# Mutating a nanobody against an HMA domain-containing protein

The target was an HMA domain-containing protein from Pseudomonadota: MASATIKVEGMTCGGCVKSIENAIQEQPGVQQVTASLNEGTVAVDFDTNVIQQTAIEQAIEKAGFDITA

The starting nanobody, numbered sequentially along its chain, was: QVQLQESGGGLVQPGGSLRLSCAASGDFDSINHMGWYRQAPGHQRELVAVKAKHGTAYYTESVKGRFTISRDNARKMVYLQMNSLKPEDTAVYYCNAQEWDRSGGTLRAYNYWGQGTQVTVSS

The predicted pose of the binder on its target:
Amino acid sequence: MASATIKVEGMTCGGCVKSIENAIQEQPGVQQVTASLNEGTVAVDFDTNVIQQTAIEQAIEKAGFDITA
Amino acid sequence: QVQLQESGGGLVQPGGSLRLSCAASGDFDSINHMGWYRQAPGHQRELVAVKAKHGTAYYTESVKGRFTISRDNARKMVYLQMNSLKPEDTAVYYCNAQEWDRSGGTLRAYNYWGQGTQVTVSS
Repeated sequence: MASATIKVEGMTCGGCVKSIENAIQEQPGVQQVTASLNEGTVAVDFDTNVIQQTAIEQAIEKAGFDITA
Repeated sequence: QVQLQESGGGLVQPGGSLRLSCAASGDFDSINHMGWYRQAPGHQRELVAVKAKHGTAYYTESVKGRFTISRDNARKMVYLQMNSLKPEDTAVYYCNAQEWDRSGGTLRAYNYWGQGTQVTVSS
């Protein structure tokens, strides 16, 4: 089990948060998702035996949002 | 409030097949993800297969191409078809169901587990 905080560009409203949350919830191995509009971040807890952080980031990008490094 | 019961485990020779079944009772419509995990002696429980409500099935690499997960919502059943079984597939297999719940800005997966069914692959 691992945790990551992902900075997401363009996450500025509730609708954007829901879209990002839906994209992450569809991925296997994710156990918790916490979005922060103030920080522009999404914190995720996930099982590294099932999924890596890169797949979660790719799901966010597929939903139309950019990831900052 | 979902209860899960597995069946279909047993002893099989290498190369054989088994189909595991998981009967769900309770509030099945609230479940967004269904899956199968396994645990061998001395190992941590690991994911085998999961099917998201709106997504594709995922399989751990070691079973890809050999195992198939399916879901029958009308009968409240989830199946794992296991083909080309190998000794390393020997484990207790657990049915898992995930319900997502929101508390404030946080979504959490709550997990329900069956009792487990033993699968043994040996010559």

Every structure described here was a computed model of the two proteins together, and every binding outcome was a prediction rather than a measurement.

1. The first candidate changed H to R at position 33, in the nanobody's CDR1, and ranked far worse than the start. H33 had made a hydrogen bond to the backbone of target Q25, whereas with arginine the nanobody could not be placed reliably. A long, charged side chain may have been a poor fit so near the target's main chain.

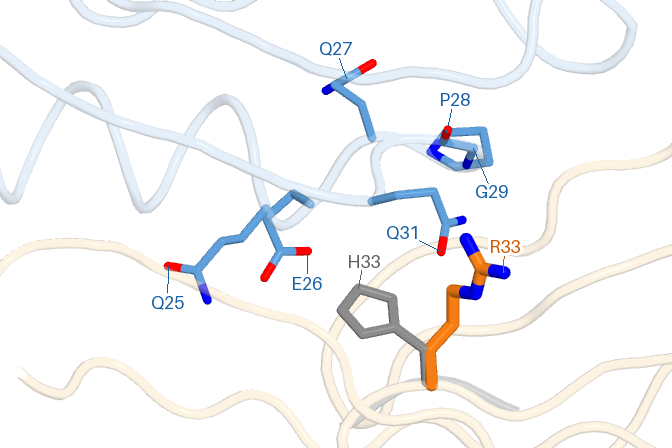
H to R at position 33 is overlaid on the earlier pose, with the old side chain gray, the new one orange, and target Q25 to G29 and Q31 blue. Only one of the repeated predictions is pictured each time, with dashes for its possible hydrogen bonds; a bond that most other predictions lack is treated as absent in the text.

2. Next came L to F at position 107, in CDR3, a large predicted loss. The leucine had rested against target E21 and Q25 while its backbone hydrogen-bonded to that of target V33. Phenylalanine gave no trustworthy model of the complex, suggesting that this spot between helix and strand needed a particular shape as well as a nonpolar surface.

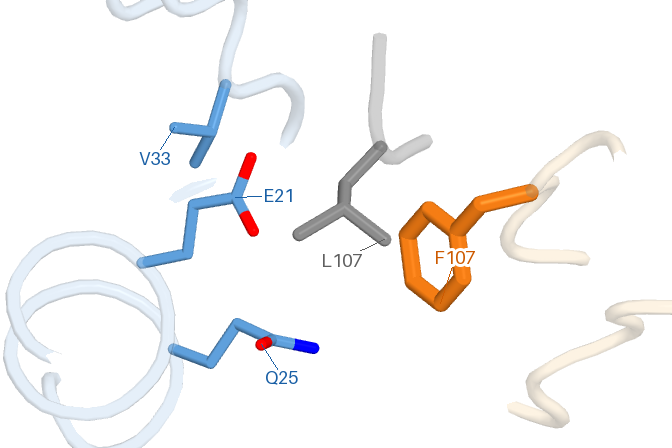
L to F at position 107 is superimposed on the earlier pose beside target E21, Q25 and V33.

3. Changing H to L at position 54, in CDR2, was predicted to be beneficial. The histidine had made no consistent contact, while the leucine grazed target E26. So faint a contact did not really explain the gain, but this candidate became the current lead.

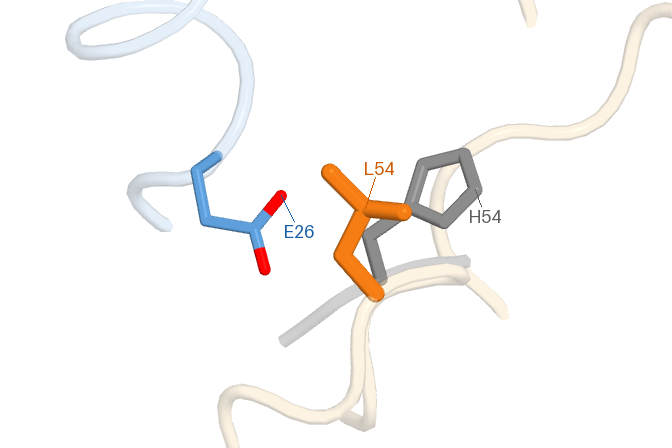
H to L at position 54 is shown with target E26.

4. G to Y at position 55, in CDR2, together with R to Q at position 108, in CDR3, was expected to reduce affinity sharply. G55 had brushed target E26, and R108 had hydrogen-bonded to target Q32. The double mutant had no dependable binding position. Crowding by the tyrosine or loss of the arginine's bond could have been responsible, but neither mutation was tested alone.

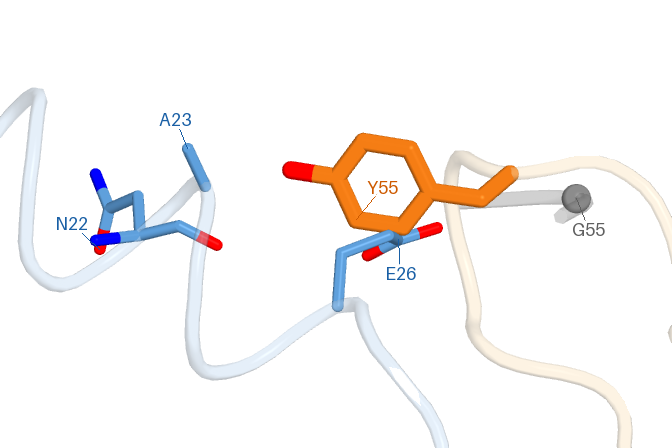
G to Y at position 55 is laid over the earlier pose near target N22, A23 and E26.

5. A pair of CDR3 mutations, W to H at position 100 and G to Q at position 105, ranked worse than the current lead. The tryptophan had spread across target Q25, V30, Q31 and V33. Histidine hydrogen-bonded to Q25 and the V30 backbone but packed only against Q25, while the binder's position 105 stayed in marginal contact. The new bonds perhaps failed to make up for the broad ring, although the glutamine may have shared the blame.

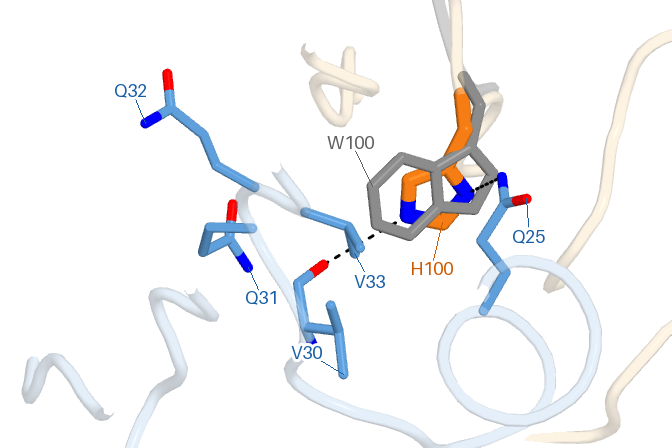
W to H at position 100 appears with target Q25 and V30 to V33.

6. Back in CDR1, H to D at position 33 was predicted to destabilize the complex severely. In the current lead, the histidine lay against target E26 and hydrogen-bonded to its backbone. Aspartate left the binding mode uncertain. It might have repelled the glutamate, but arginine had also fared badly, so the histidine's shape and bonding geometry seemed the likelier explanation.

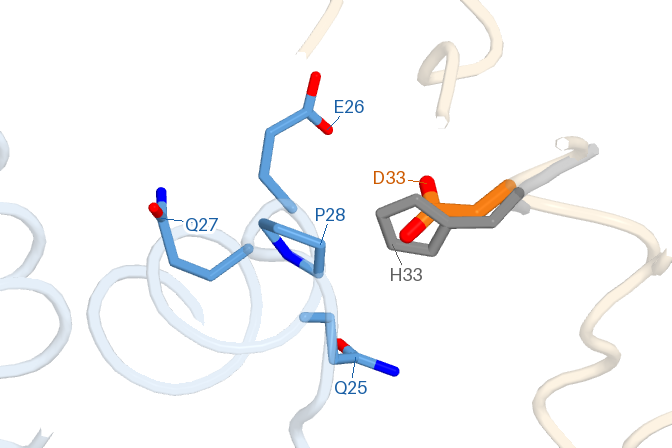
H to D at position 33 is overlaid on the earlier pose with target Q25 to P28.

7. Combining G to F at position 55 with T to A at position 106, in CDR3, produced a large predicted loss. The phenylalanine packed against target E26, but the bond from the binder's H33 to the E26 backbone disappeared. Alanine kept the threonine's contact with target Q32 and, lacking a hydroxyl, gave up its hydrogen bond to target T34. Either missing bond could have outweighed the new packing.

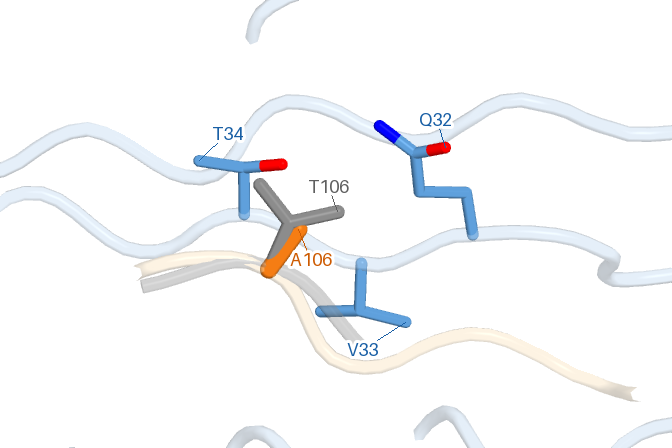
T to A at position 106 is shown beside target Q32, V33 and T34.

8. R to Y at position 102, in CDR3, was predicted to be strongly deleterious. The arginine had formed a salt bridge with E21 on the target's helix, and with tyrosine no convincing arrangement of the complex emerged. A neutral ring could not supply that charge pairing, which pointed to the salt bridge as an anchor.

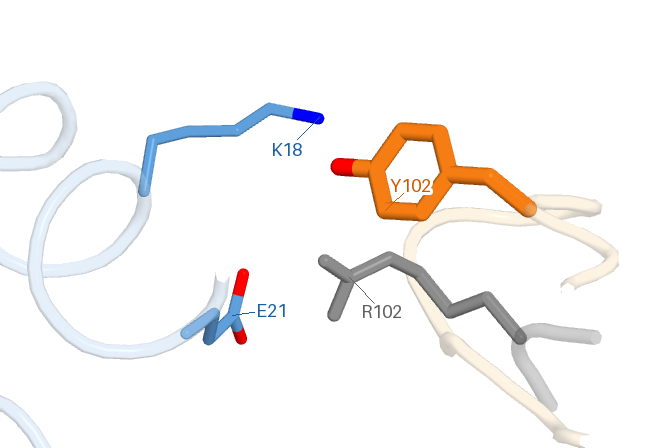
R to Y at position 102 is superimposed on the earlier pose with target K18 and E21.

9. The candidate carrying L to V at position 54 and R to T at position 102 ranked far worse. These mutations replaced the leucine that grazed target E26 and the arginine that paired with target E21, and the nanobody could no longer be positioned with confidence. Threonine, short and uncharged, fitted the idea that position 102 needed reach and positive charge, though the valine's share was unknown.

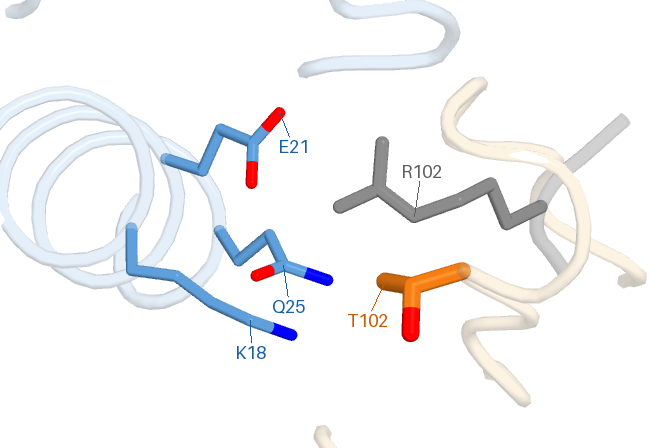
R to T at position 102 is laid over the earlier pose near target K18, E21 and Q25.

10. Within CDR2, L to F at position 54 plus Y to N at position 58 was expected to reduce affinity greatly. L54 had only skimmed target E26, but Y58 had leaned on P28 in a target loop, a commonly favorable pairing of aromatic ring and proline. The new model was too uncertain to read. Losing that ring was a plausible cost, but it could not be separated from the added bulk at position 54.

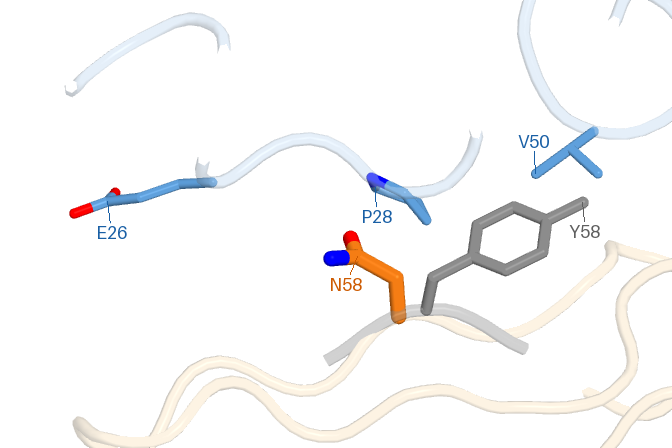
Y to N at position 58 appears with target E26, P28 and V50.

11. With L to A at position 107, the predicted loss was again large. Alanine could in principle have kept the backbone bond to target V33, but it was probably too short to pack against target E21 and Q25, and no reliable placement was found. Both a larger and a smaller nonpolar residue had now fared badly, suggesting a close fit around the leucine.

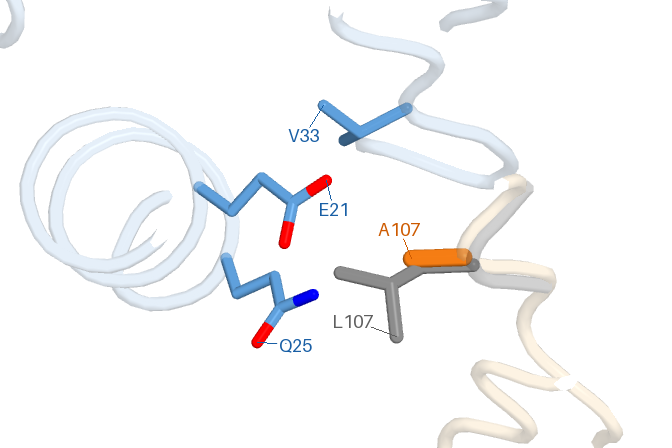
L to A at position 107 is shown with target E21, Q25 and V33.

12. A to R at position 109, in CDR3, was predicted to be neutral. Arginine preserved the alanine's packing and backbone bond with target Q31 and added hydrogen bonds to the backbone of target Q27 and V30. Elsewhere on the binder, N32 bonded to target E26, W100 bonded to the backbone of target Q25, and Y58 met target V50. The contacts did not explain why all this brought no predicted gain, and the current lead kept its alanine.

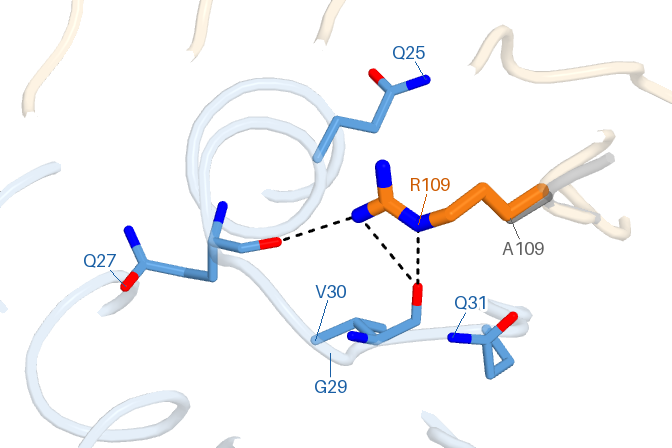
A to R at position 109 is drawn with target Q25, Q27 and G29 to Q31.

13. Swapping L to I at position 54 was predicted to be deleterious. The leucine's light touch on target E26 gave way to no consistent contact. Isoleucine, equal in size but branched nearer the backbone, may have suited the loop less well, though such sparse contacts offered little evidence.

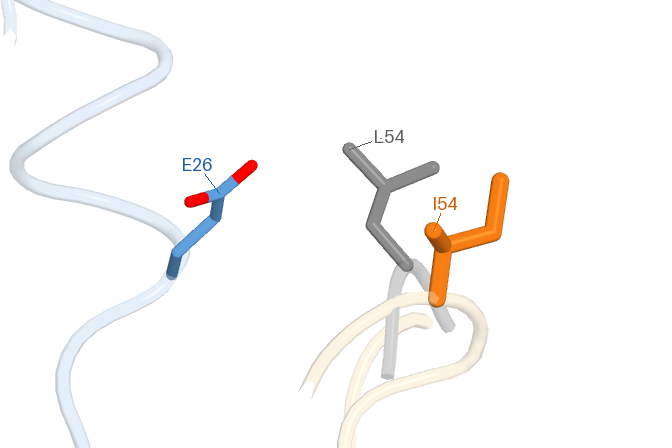
L to I at position 54 appears beside target E26.

14. H to Q at position 33 and L to H at position 107 together ranked far worse than the current lead. H33 had held target E26, and L107 had sat against target E21 and Q25. With both replaced, the model settled on no credible binding mode. Each position had already been sensitive to single mutations, so either change could have done the damage.

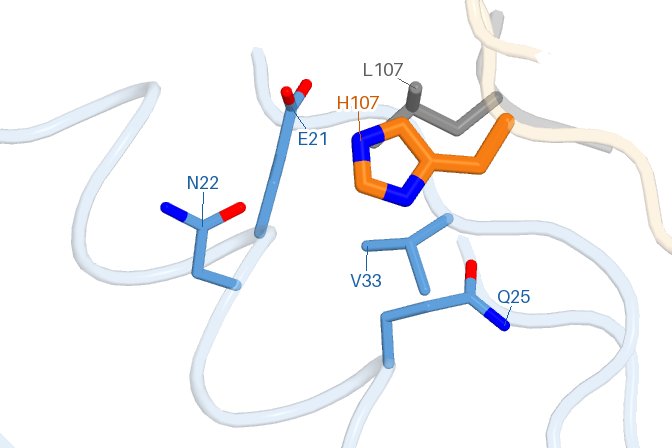
L to H at position 107 is shown among target E21, N22, Q25 and V33.

15. L to H at position 107 returned alongside V to W at position 50, in CDR2, and the pair was predicted to destabilize the complex. The tryptophan packed against target Q27 and P28, where valine had scarcely reached P28, and the binder's L47 also met that proline. H107 kept the backbone bond to target V33 but traded the leucine's packing for a hydrogen bond to target Q25. The binder's W100 gained contact with target Q32, yet H33 lost its bond to target E26, and R102 exchanged its salt bridge with target E21 for a hydrogen bond to Q25. The new contacts apparently did not repay these losses.

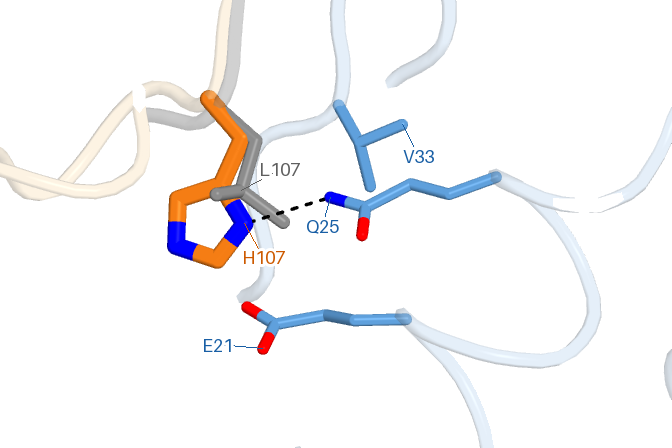
L to H at position 107 is drawn with target E21, Q25 and V33.

16. A to S at position 52 and A to I at position 57, both in CDR2, were together expected to enhance affinity. A52 had simply rested against target E26, whereas serine offered it a hydrogen bond with little extra bulk. Position 57 made no consistent contact before or after, although neighboring Y58 gained packing against target V50. The serine's bond was an appealing explanation, but an indirect effect of isoleucine remained possible. Both mutations passed into the current lead.

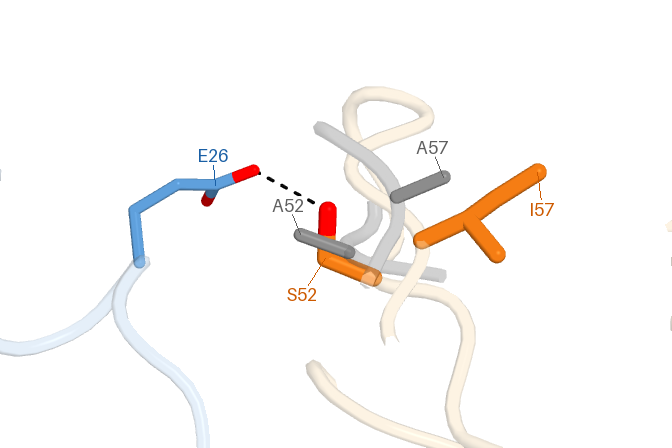
A to S at position 52 and A to I at position 57 are shown with target E26.

17. On this new background, A to R at position 109 gave a predicted gain and was carried forward. As before, arginine retained the contacts with target Q31 and reached the backbone of target Q27 and V30, as suited a long side chain rich in hydrogen-bond donors. The binder's N32 meanwhile lost a bond to the backbone of target Q25. The same mutation had been predicted neutral in candidate 12, so its value seemed to depend on the CDR2 changes, for reasons the contacts left unclear.

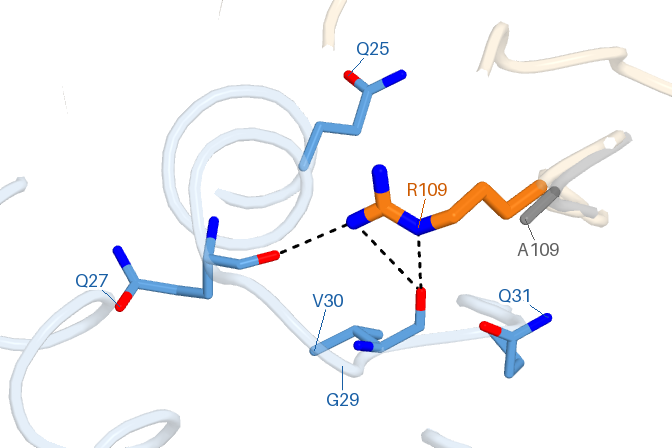
A to R at position 109 appears with target Q25, Q27, G29, V30 and Q31.

The best design overall was candidate 17, which carried S52, L54, I57 and R109, had a confidently modeled interface, and ranked far better than the start: QVQLQESGGGLVQPGGSLRLSCAASGDFDSINHMGWYRQAPGHQRELVAVKSKLGTIYYTESVKGRFTISRDNARKMVYLQMNSLKPEDTAVYYCNAQEWDRSGGTLRRYNYWGQGTQVTVSS

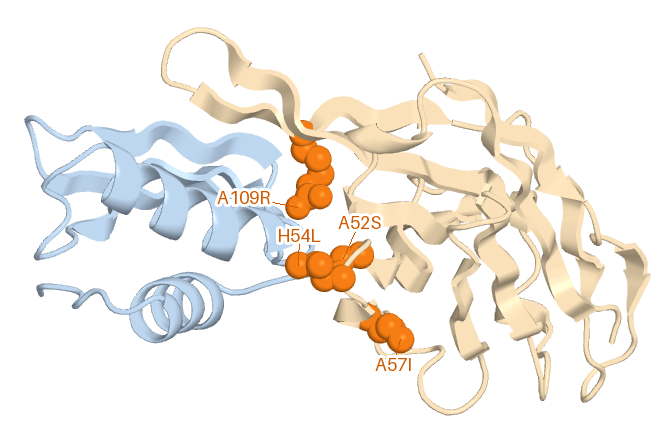
The whole final complex is shown with the target pale blue, the binder pale orange, and the side chains that differ from the start as orange spheres.

So what did this target want from a binder? The predictions favored a CDR3 running along the target's strand, with binder positions 107 and 109 bonded backbone to backbone with target V33 and Q31. Around that pairing, they favored leucine at 107, a long positive side chain at 102 for target E21, and probably a broad aromatic ring at 100. Arginine at 109 helped once S52 and I57 were present. The binder's T106 and R108 supplied hydrogen bonds to target T34 and Q32, though neither was tested alone.

Around target E26, the predictions favored histidine at binder position 33, leucine at 54, and a small hydrogen-bond donor at 52, the last seen only together with isoleucine at 57. The binder's aromatic Y58 covered target P28 and V50. The predictions argued against replacing H33, resizing L107 or removing the charge at 102, and, less certainly, against large rings at 55. Candidates that gained contacts at the expense of the H33 bond or the R102 salt bridge ranked worse, while those that ranked better left both in place.